Q: The target is a phage tail assembly protein from Caulobacteraceae, possibly just one domain of it, with this sequence: MTDTVFTTVEFEEGFKRGDETITKVQLRRPMAGELRGLSTMDVIRQEYAAIEKLTPRISMPALTIADVANLSAPDFLELGNAIADFFMSRQSREKAGL

The starting binder is this antibody Fv: VH: QVQLQQSGAELVKPGASVKLSCKASGYTSTFNFIYWVKQRPGQGLEWIGEILFELGTTNFNEKFKSKATLTVDKSSSTAYMQLSSLTSEDSAVYYCTRRRDYFYWGQGTLVTVSA VL: DIQMTQSPASLSVSVGETVTITCRASENVYLQLAWYQQKQGKSPQLLVYAVYILKDGVPSRFSGSGSGTQYSLKINSLQSEDFGSYYCQHRASGRLTFGGGTKLEIK

Computed backbone of the complex, before any changes:
């Protein structure tokens, strides 16, 4: 029943929430409800619109659309990589050492 | 480091088909999108299509949908592009490229279609 | 489909000059823009990715900038080895989109 259900993304620059800078976010493995309205292929490709829409649904603390838009390019890529990794098969994860 | 090794130059006749290969080596992620790009002499770069190596799922530029077929062989870590019904317009260098943080390019394969 | 309009198409300049090449997208590309240099007979070579980030080994006289739909590659103090063709590139929905290219020639 339980594959990996959570992962932590560590941002280099992070994003601001008020006067604070957030550099760590936990992501939950997306369930079918969170993927509603999204193309799974676009998520695996890490398409901006797909990552922007999905991230608020699965992040803790929850990122807003604006928070995603304000990420640096390297931080956005790290977020997208972490999300795409949820879609790896068990065999592929073992080959990659994850 | 990711490396893409492409097959050698091809000299082919009009109407024939050719199958080009692109072998991935080095560090590999678990989701590998392989893209194919055409460049005619003195011309710009033109996207042909993409294939997701792990699933074989493809997406094509409509211009090339009936010209190109993309496949993969997981056991050899090789992606293939077959070009059919060749004409002089198909004479070009064909690149494969793969994305991680940025795109890594193969060295290109020259295809010459000569009557 | 995103279209990338690159300008100028060609440019004749002297060593030591500063050059700016622009790429305009038909919609926001969300920091997913790269610049390539291509020498005749060679594969494209990455210069800049993620709009601003120089690939390791690329001289600091190259810089990328922009946001939204407008992007630029700047070459300060042009060197003889910088002549060739330049392309911007974006990826969306599994499509690669290239600018039309800029041929940089010796005046």
């Amino acid at each position: 029943m339980t594959d990996t259900v959570f992962t932590t993304v560590e941002f280099e620059e992070g994003f601001k929430r008020g006067d604070e800078t957030i550099t760590k976010v936990q992501l939950r493995r997306p369930m079918a409800g969170e993927l509603r309205g999204l193309s799974t292929m676009d998520v695996i490709r890490q398409e901006y619109a797909a990552i922007e829409k999905l991230t608020p649904r699965i992040s803790m603390p929850a990122l807003t659309i604006a928070d995603v838009a304000n990420l640096s390019a390297p931080d956005f890529l790290e977020l997208g990589n972490a999300i795409a990794d949820f879609f790896m098969s068990r065999q592929s994860r073992e080959k990659a050492g994850l | 480091q990711v490396q893409l090794q492409q097959s050698g130059a091809e000299l082919v006749k009009p109407g024939a088909s050719v199958k080009l290969s692109c072998k991935a080596s080095g560090y590999t992620s678990t989701f590998n999108f392989i893209y194919w790009v055409k460049q005619r002499p003195g011309q710009g770069l033109e996207w042909i299509g993409e294939i997701l190596f792990e699933l074989g799922t493809t997406n094509f530029n409509e211009k090339f949908k009936s010209k190109a077929t993309l496949t993969v062989d997981k056991s050899s870590s090789t992606a293939y592009m077959q070009l059919s019904s060749l004409t002089s317009e198909d004479s070009a260098v064909y690149y494969c490229t793969r994305r991680r943080d940025y795109f890594y390019w193969g060295q290109g394969t020259l295809v010459t279609v000569s009557a | 489909d995103i279209q990338m309009t690159q300008s100028p198409a060609s440019l004749s300049v002297s060593v030591g000059e500063t050059v700016t090449i622009t790429c305009r997208a038909s919609e926001n590309v969300y920091l997913q823009l790269a610049w390539y240099q291509q020498k005749q007979g060679k594969s494209p070579q990455l210069l800049v990715y993620a709009v601003y980030i120089l690939k390791d080994g690329v001289p600091s006289r190259f810089s990328g900038s922009g946001s939204g739909t407008q992007y630029s590659l700047k070459i300060n103090s042009l060197q003889s080895e910088d002549f060739g063709s330049y392309y911007c590139q974006h990826r969306a929905s599994g499509r690669l989109t290239f600018g039309g290219g800029t041929k940089l020639e010796i005046k």

Where do they meet?

A: At a largely helical site. The heavy chain covers a hydrophobic patch formed by the target's Met41, Ile44, Phe87 and Met88, and pairs with Arg45. The light chain meets Glu47, Tyr48, Ala73 and Pro74. Binder residues carry H: or L: for heavy or light chain, target residues have no prefix, and numbering is sequential along each chain. All the complexes are computer models, so every binding outcome is predicted rather than measured.

Q: What does H:Phe31Tyr do in CDR-H1?

A: It is predicted to be tolerated, and the starting design remains the current lead. Either ring rests against Ile44, Phe87 and Met88. The added hydroxyl forms a hydrogen bond to the backbone of Phe87, which may only repay the cost of shedding its water.

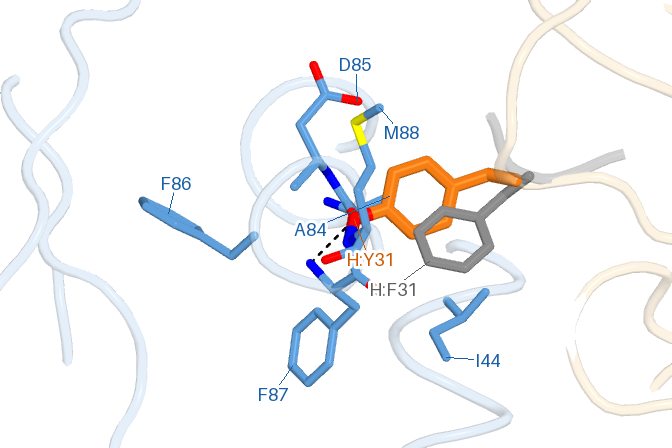
H:Phe31Tyr beside Ile44, Phe87 and Met88, with the old side chain gray, the new one orange and target residues blue. Throughout, dashed lines are the polar contacts of just the one model drawn; some don't hold up in repeat predictions, and the text doesn't count them.

Q: And L:Arg91Tyr, in CDR-L3?

A: Predicted affinity is about the same, so it is not kept. Arginine has a salt bridge to Glu47 and a hydrogen bond to the Arg45 backbone, while tyrosine makes no lasting contact. L:Ser93 and L:Gly94 also lose their bonds to Glu47. New heavy-chain interactions may compensate, including H:Arg99 with Gln46 and H:Arg100 with Asp85.

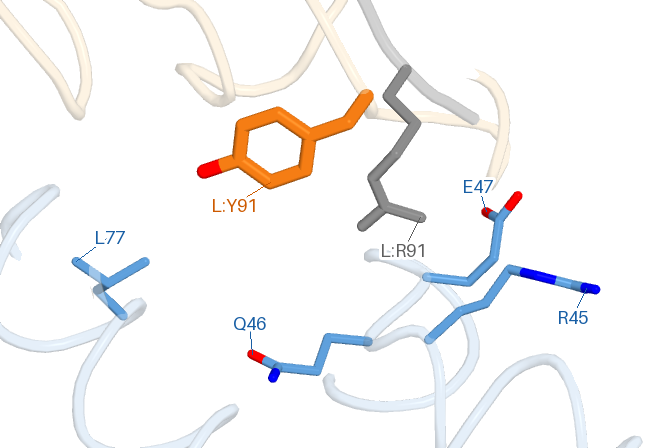
L:Arg91Tyr with Arg45, Gln46, Glu47 and Leu77.

Q: How does H:Leu52Pro fare in CDR-H2?

A: It is level by the score and is left behind. Proline gives up leucine's contact with Met41, and H:Phe31 slips off Phe87 and Met88. Meanwhile H:Glu54 gains hydrogen bonds to Ser89 and Ser92, and L:Tyr49 settles against Leu77, so gains and losses seem to cancel.

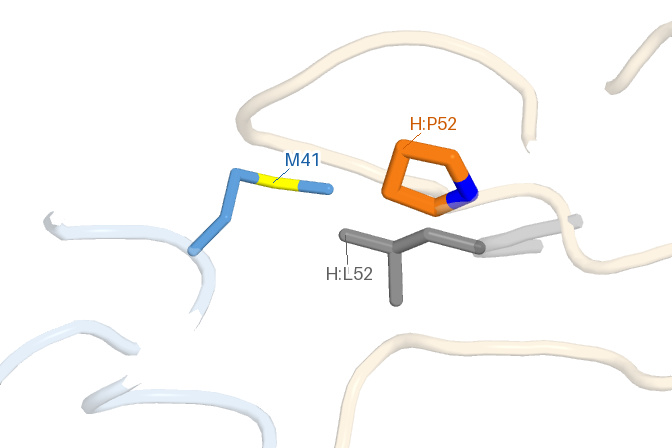
H:Leu52Pro next to Met41.

Q: What about L:Leu31Gln, in CDR-L1?

A: Predicted affinity is higher, and this design becomes the current lead. Leucine lies against Ala73, whereas glutamine only grazes Leu71 and Ala73. The gain may be indirect, since L:Tyr52 now contacts Pro74. A polar side chain may also suit a partly exposed position better.

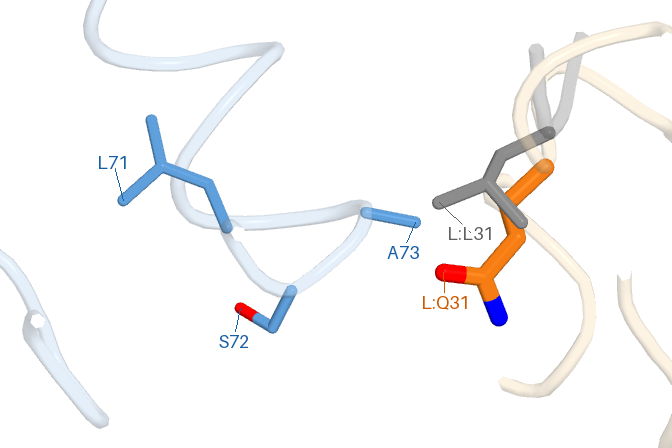
L:Leu31Gln with Leu71, Ser72 and Ala73.

Q: With that glutamine in place, what does H:Gly56Glu do in CDR-H2?

A: It is expected neither to help nor to hurt, and the current lead stands. Neither residue holds a contact with the target, so the new charge has no partner there. Elsewhere, H:Glu50 and L:Arg91 nestle against Arg45, while L:Ala50 leaves Ala73.

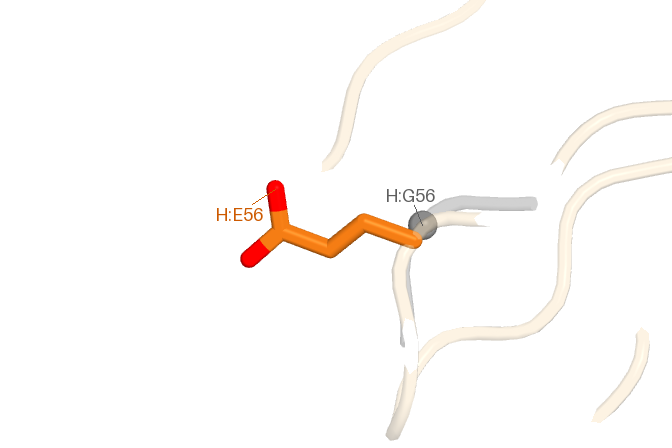
H:Gly56Glu, with no target residue close enough to draw.

Q: What happens with H:Asn59Tyr, further along that loop?

A: The design is inferior by the score. Asparagine only brushes Arg45, and the larger ring lies against both Met41 and Arg45. However, the L:Arg91 salt bridge and the L:Ser93 backbone bond to Glu47 disappear. The extra packing probably costs more in polar contacts than it earns.

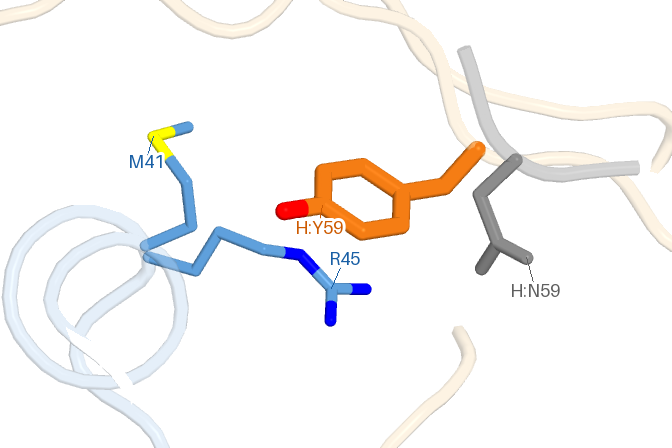
H:Asn59Tyr beside Met41 and Arg45.

Q: How about H:Glu50Asp, at the start of CDR-H2?

A: This mutation is expected to hurt. Both acids form a salt bridge with Arg45, but aspartate is one methylene shorter. Reaching the same partner may shift the binder a little, which would fit the loss of contact between L:Tyr52 and Pro74.

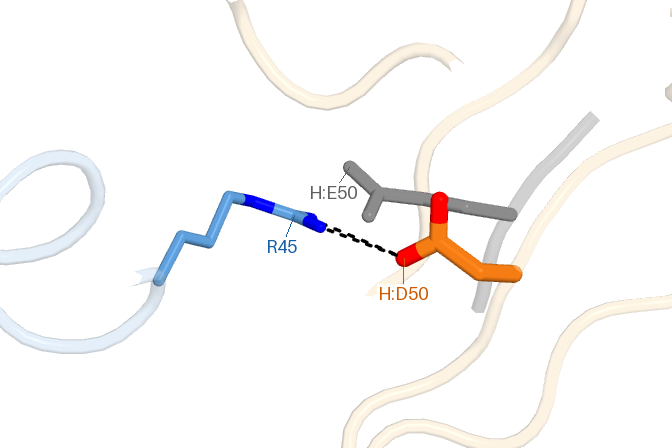
H:Glu50Asp facing Arg45.

Q: What comes of L:Ala92Leu in CDR-L3?

A: Predicted affinity is lower. Alanine skims Glu47, and leucine adds only a glancing touch on Tyr48. The neighboring L:Arg91 loses its salt bridge to Glu47, suggesting that the bulk disturbs the loop without finding a pocket to fill.

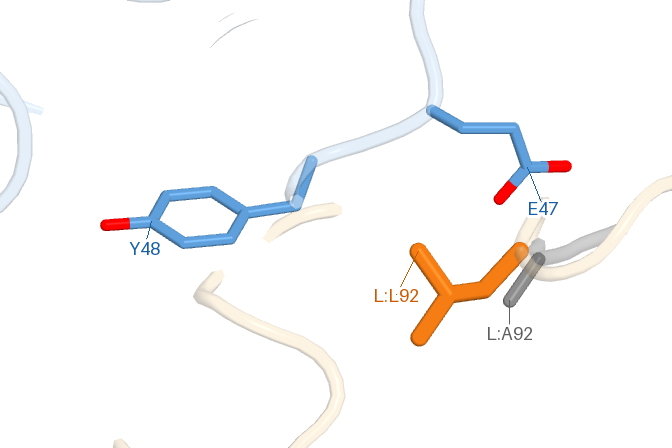
L:Ala92Leu near Glu47 and Tyr48.

Q: And H:Glu50Gly?

A: It is predicted to be severely damaging, and no reliable complex emerges. Glycine removes the carboxylate that pairs with Arg45. That would plausibly leave the target's positive charge facing a gap with nothing to balance it.

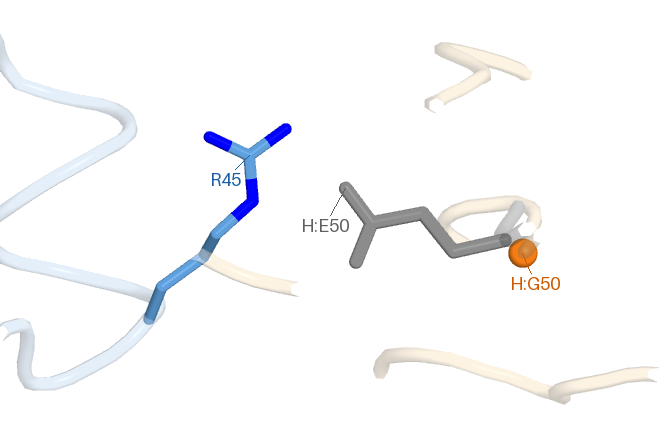
H:Glu50Gly laid onto the current lead's pose, with Arg45.

Q: What does L:Ile53Leu do in CDR-L2?

A: Predicted affinity is essentially unchanged, so isoleucine stays. Both isomers sit against Pro74, whose nonpolar ring appears to accept either shape.

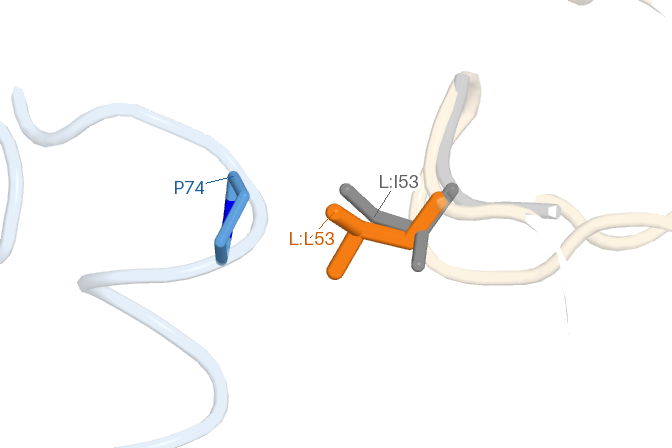
L:Ile53Leu against Pro74.

Q: How does L:Arg91Phe compare with the current lead?

A: It is inferior by the score. Phenylalanine can form neither the salt bridge to Glu47 nor the hydrogen bond to the Arg45 backbone, and it only skirts those residues. Tyrosine is tolerated here, but in the starting design and with new polar contacts elsewhere. Phenylalanine brings only a contact between H:Thr57 and Met41, apparently too little to compensate.

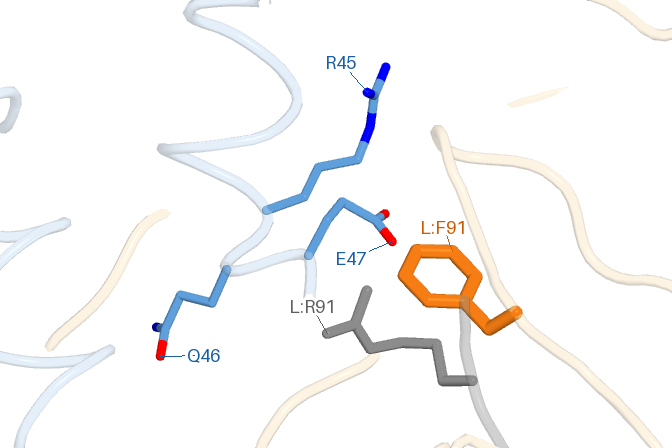
L:Arg91Phe with Arg45, Gln46 and Glu47.

Q: What about L:Tyr49Asn, in the framework just before CDR-L2?

A: It is expected to hurt badly, and the binder can no longer be placed with confidence. Tyrosine makes only a faint contact with Leu77, which does not explain so large an effect. The ring may support the surrounding loops in a way that a small polar residue cannot.

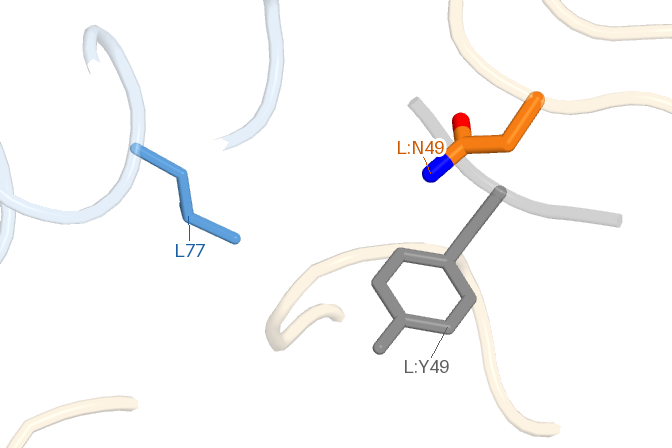
L:Tyr49Asn near Leu77.

Q: And L:Ser93Asp, in CDR-L3?

A: This one is predicted to be damaging. Serine's backbone hydrogen bond to Glu47 fades to a light touch, and the L:Arg91 salt bridge goes too. Repulsion between the two acids is a likely cause, and a new backbone bond between L:Ala92 and Tyr48 does not offset it.

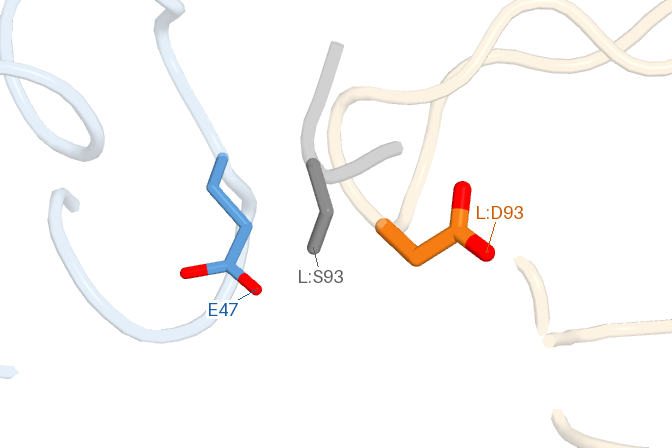
L:Ser93Asp near Glu47, with the old binder laid onto the new pose.

Q: What is the effect of H:Phe33Tyr in CDR-H1?

A: Predicted affinity is far lower, with no trustworthy model of the complex. Phenylalanine fits against Met41, Ile44 and Arg45. The added hydroxyl may find neither room nor a bonding partner there, unlike the same addition at H:Phe31.

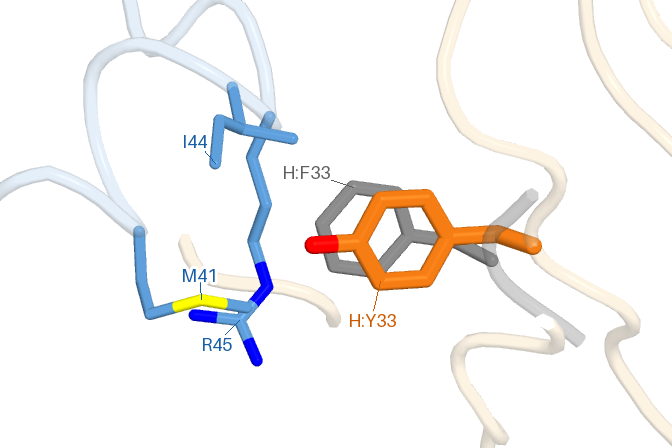
H:Phe33Tyr among Met41, Ile44 and Arg45.

Q: How does L:Ser93Arg do?

A: It is predicted to be tolerated, though it does not displace the current lead. The hydrogen bond to Glu47 survives, as suits a bond made by the binder's backbone. Arginine adds no salt bridge, so a positive charge seems merely acceptable where a negative one is disruptive.

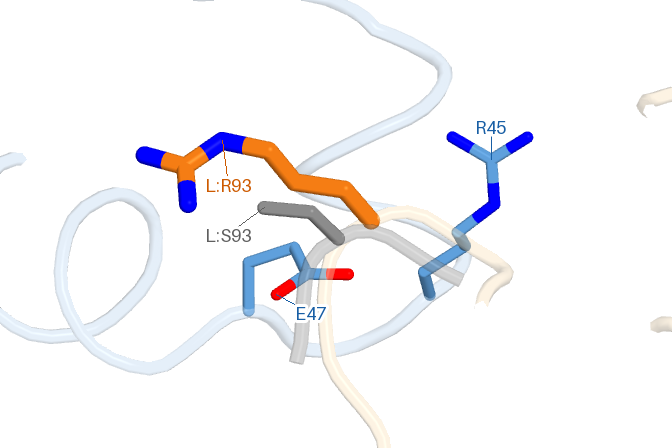
L:Ser93Arg with Arg45 and Glu47.

Q: What about H:Glu50Lys?

A: The design is far inferior by the score and yields no dependable binding arrangement. Lysine replaces the acidic partner of Arg45 with another positive charge, presumably turning attraction into repulsion.

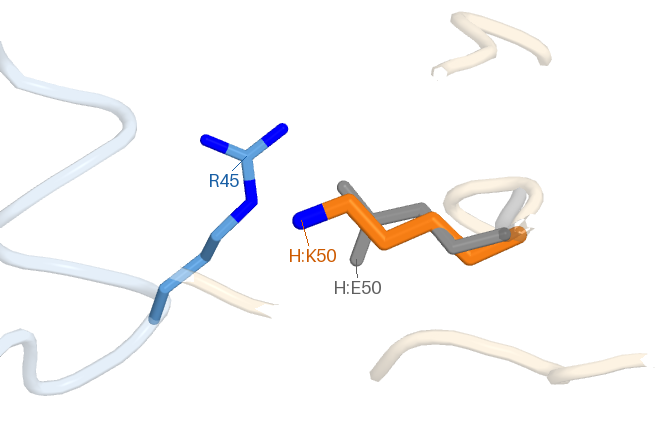
H:Glu50Lys laid onto the current lead's pose, opposite Arg45.

Q: What does H:Thr57Asn do in CDR-H2?

A: It is predicted to be advantageous and joins L:Leu31Gln in the current lead. Threonine only grazes Met41 by this stage, and asparagine holds no consistent contact, so the local picture explains little. H:Arg100 gains a salt bridge to Asp85, which may reflect a slightly different seating of the heavy chain.

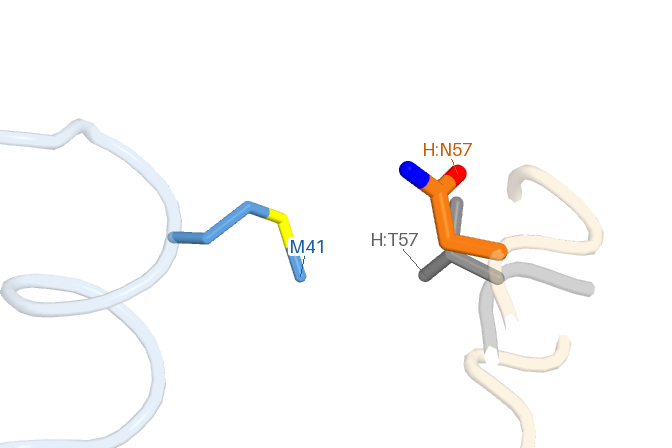
H:Thr57Asn near Met41.

Q: And L:Ile53Val, in CDR-L2?

A: It is expected to help and is carried forward. Valine keeps the contact with Pro74, and no other change in contacts accounts for the gain. Since leucine makes no difference here, the smaller side chain may simply fit the proline more comfortably.

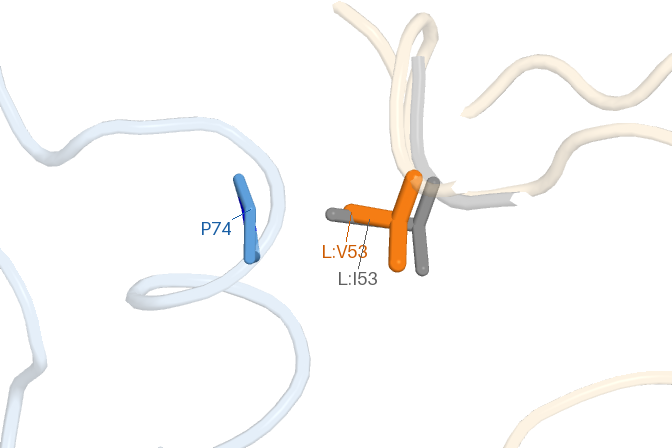
L:Ile53Val against Pro74.

Q: Which design is best overall?

A: The one combining L:Leu31Gln, H:Thr57Asn and L:Ile53Val. Its predicted affinity is far higher than the starting design's, though its modeled interface is only moderately confident. In this model H:Asn57 does lie against Met41, and L:Gln31 against Ala73. Its sequence is: VH: QVQLQQSGAELVKPGASVKLSCKASGYTSTFNFIYWVKQRPGQGLEWIGEILFELGNTNFNEKFKSKATLTVDKSSSTAYMQLSSLTSEDSAVYYCTRRRDYFYWGQGTLVTVSA VL: DIQMTQSPASLSVSVGETVTITCRASENVYQQLAWYQQKQGKSPQLLVYAVYVLKDGVPSRFSGSGSGTQYSLKINSLQSEDFGSYYCQHRASGRLTFGGGTKLEIK

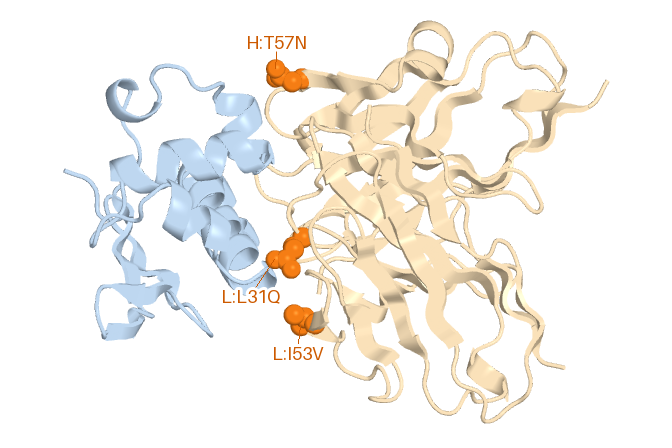
The whole final complex, with the target pale blue, the binder pale orange and the side chains that differ from the start as orange spheres.

Q: So what does this target want from a binder?

A: The predictions favor an acid opposite Arg45, ideally with the reach of H:Glu50, and aromatic rings over the hydrophobic patch. H:Phe33, against Met41 and Ile44, is best left without a hydroxyl, while H:Phe31 can take one.

Around Glu47, they favor the positive charge of L:Arg91, a small residue at L:Ala92 and backbone hydrogen bonds from L:Ser93 and L:Gly94. Near Ala73 and Pro74, polar L:Gln31 and compact, nonpolar L:Val53 do best, with the framework ring of L:Tyr49 retained. In the final model, polar links from H:Arg100 to Asp85 and H:Asp101 to Asn81 complete the interface, though neither residue is tested by mutation.

The predictions argue against removing or reversing the charge facing Arg45, placing an acid beside Glu47, and adding bulk at H:Asn59 or L:Ala92, where the extra contact comes at the expense of the Glu47 salt bridge.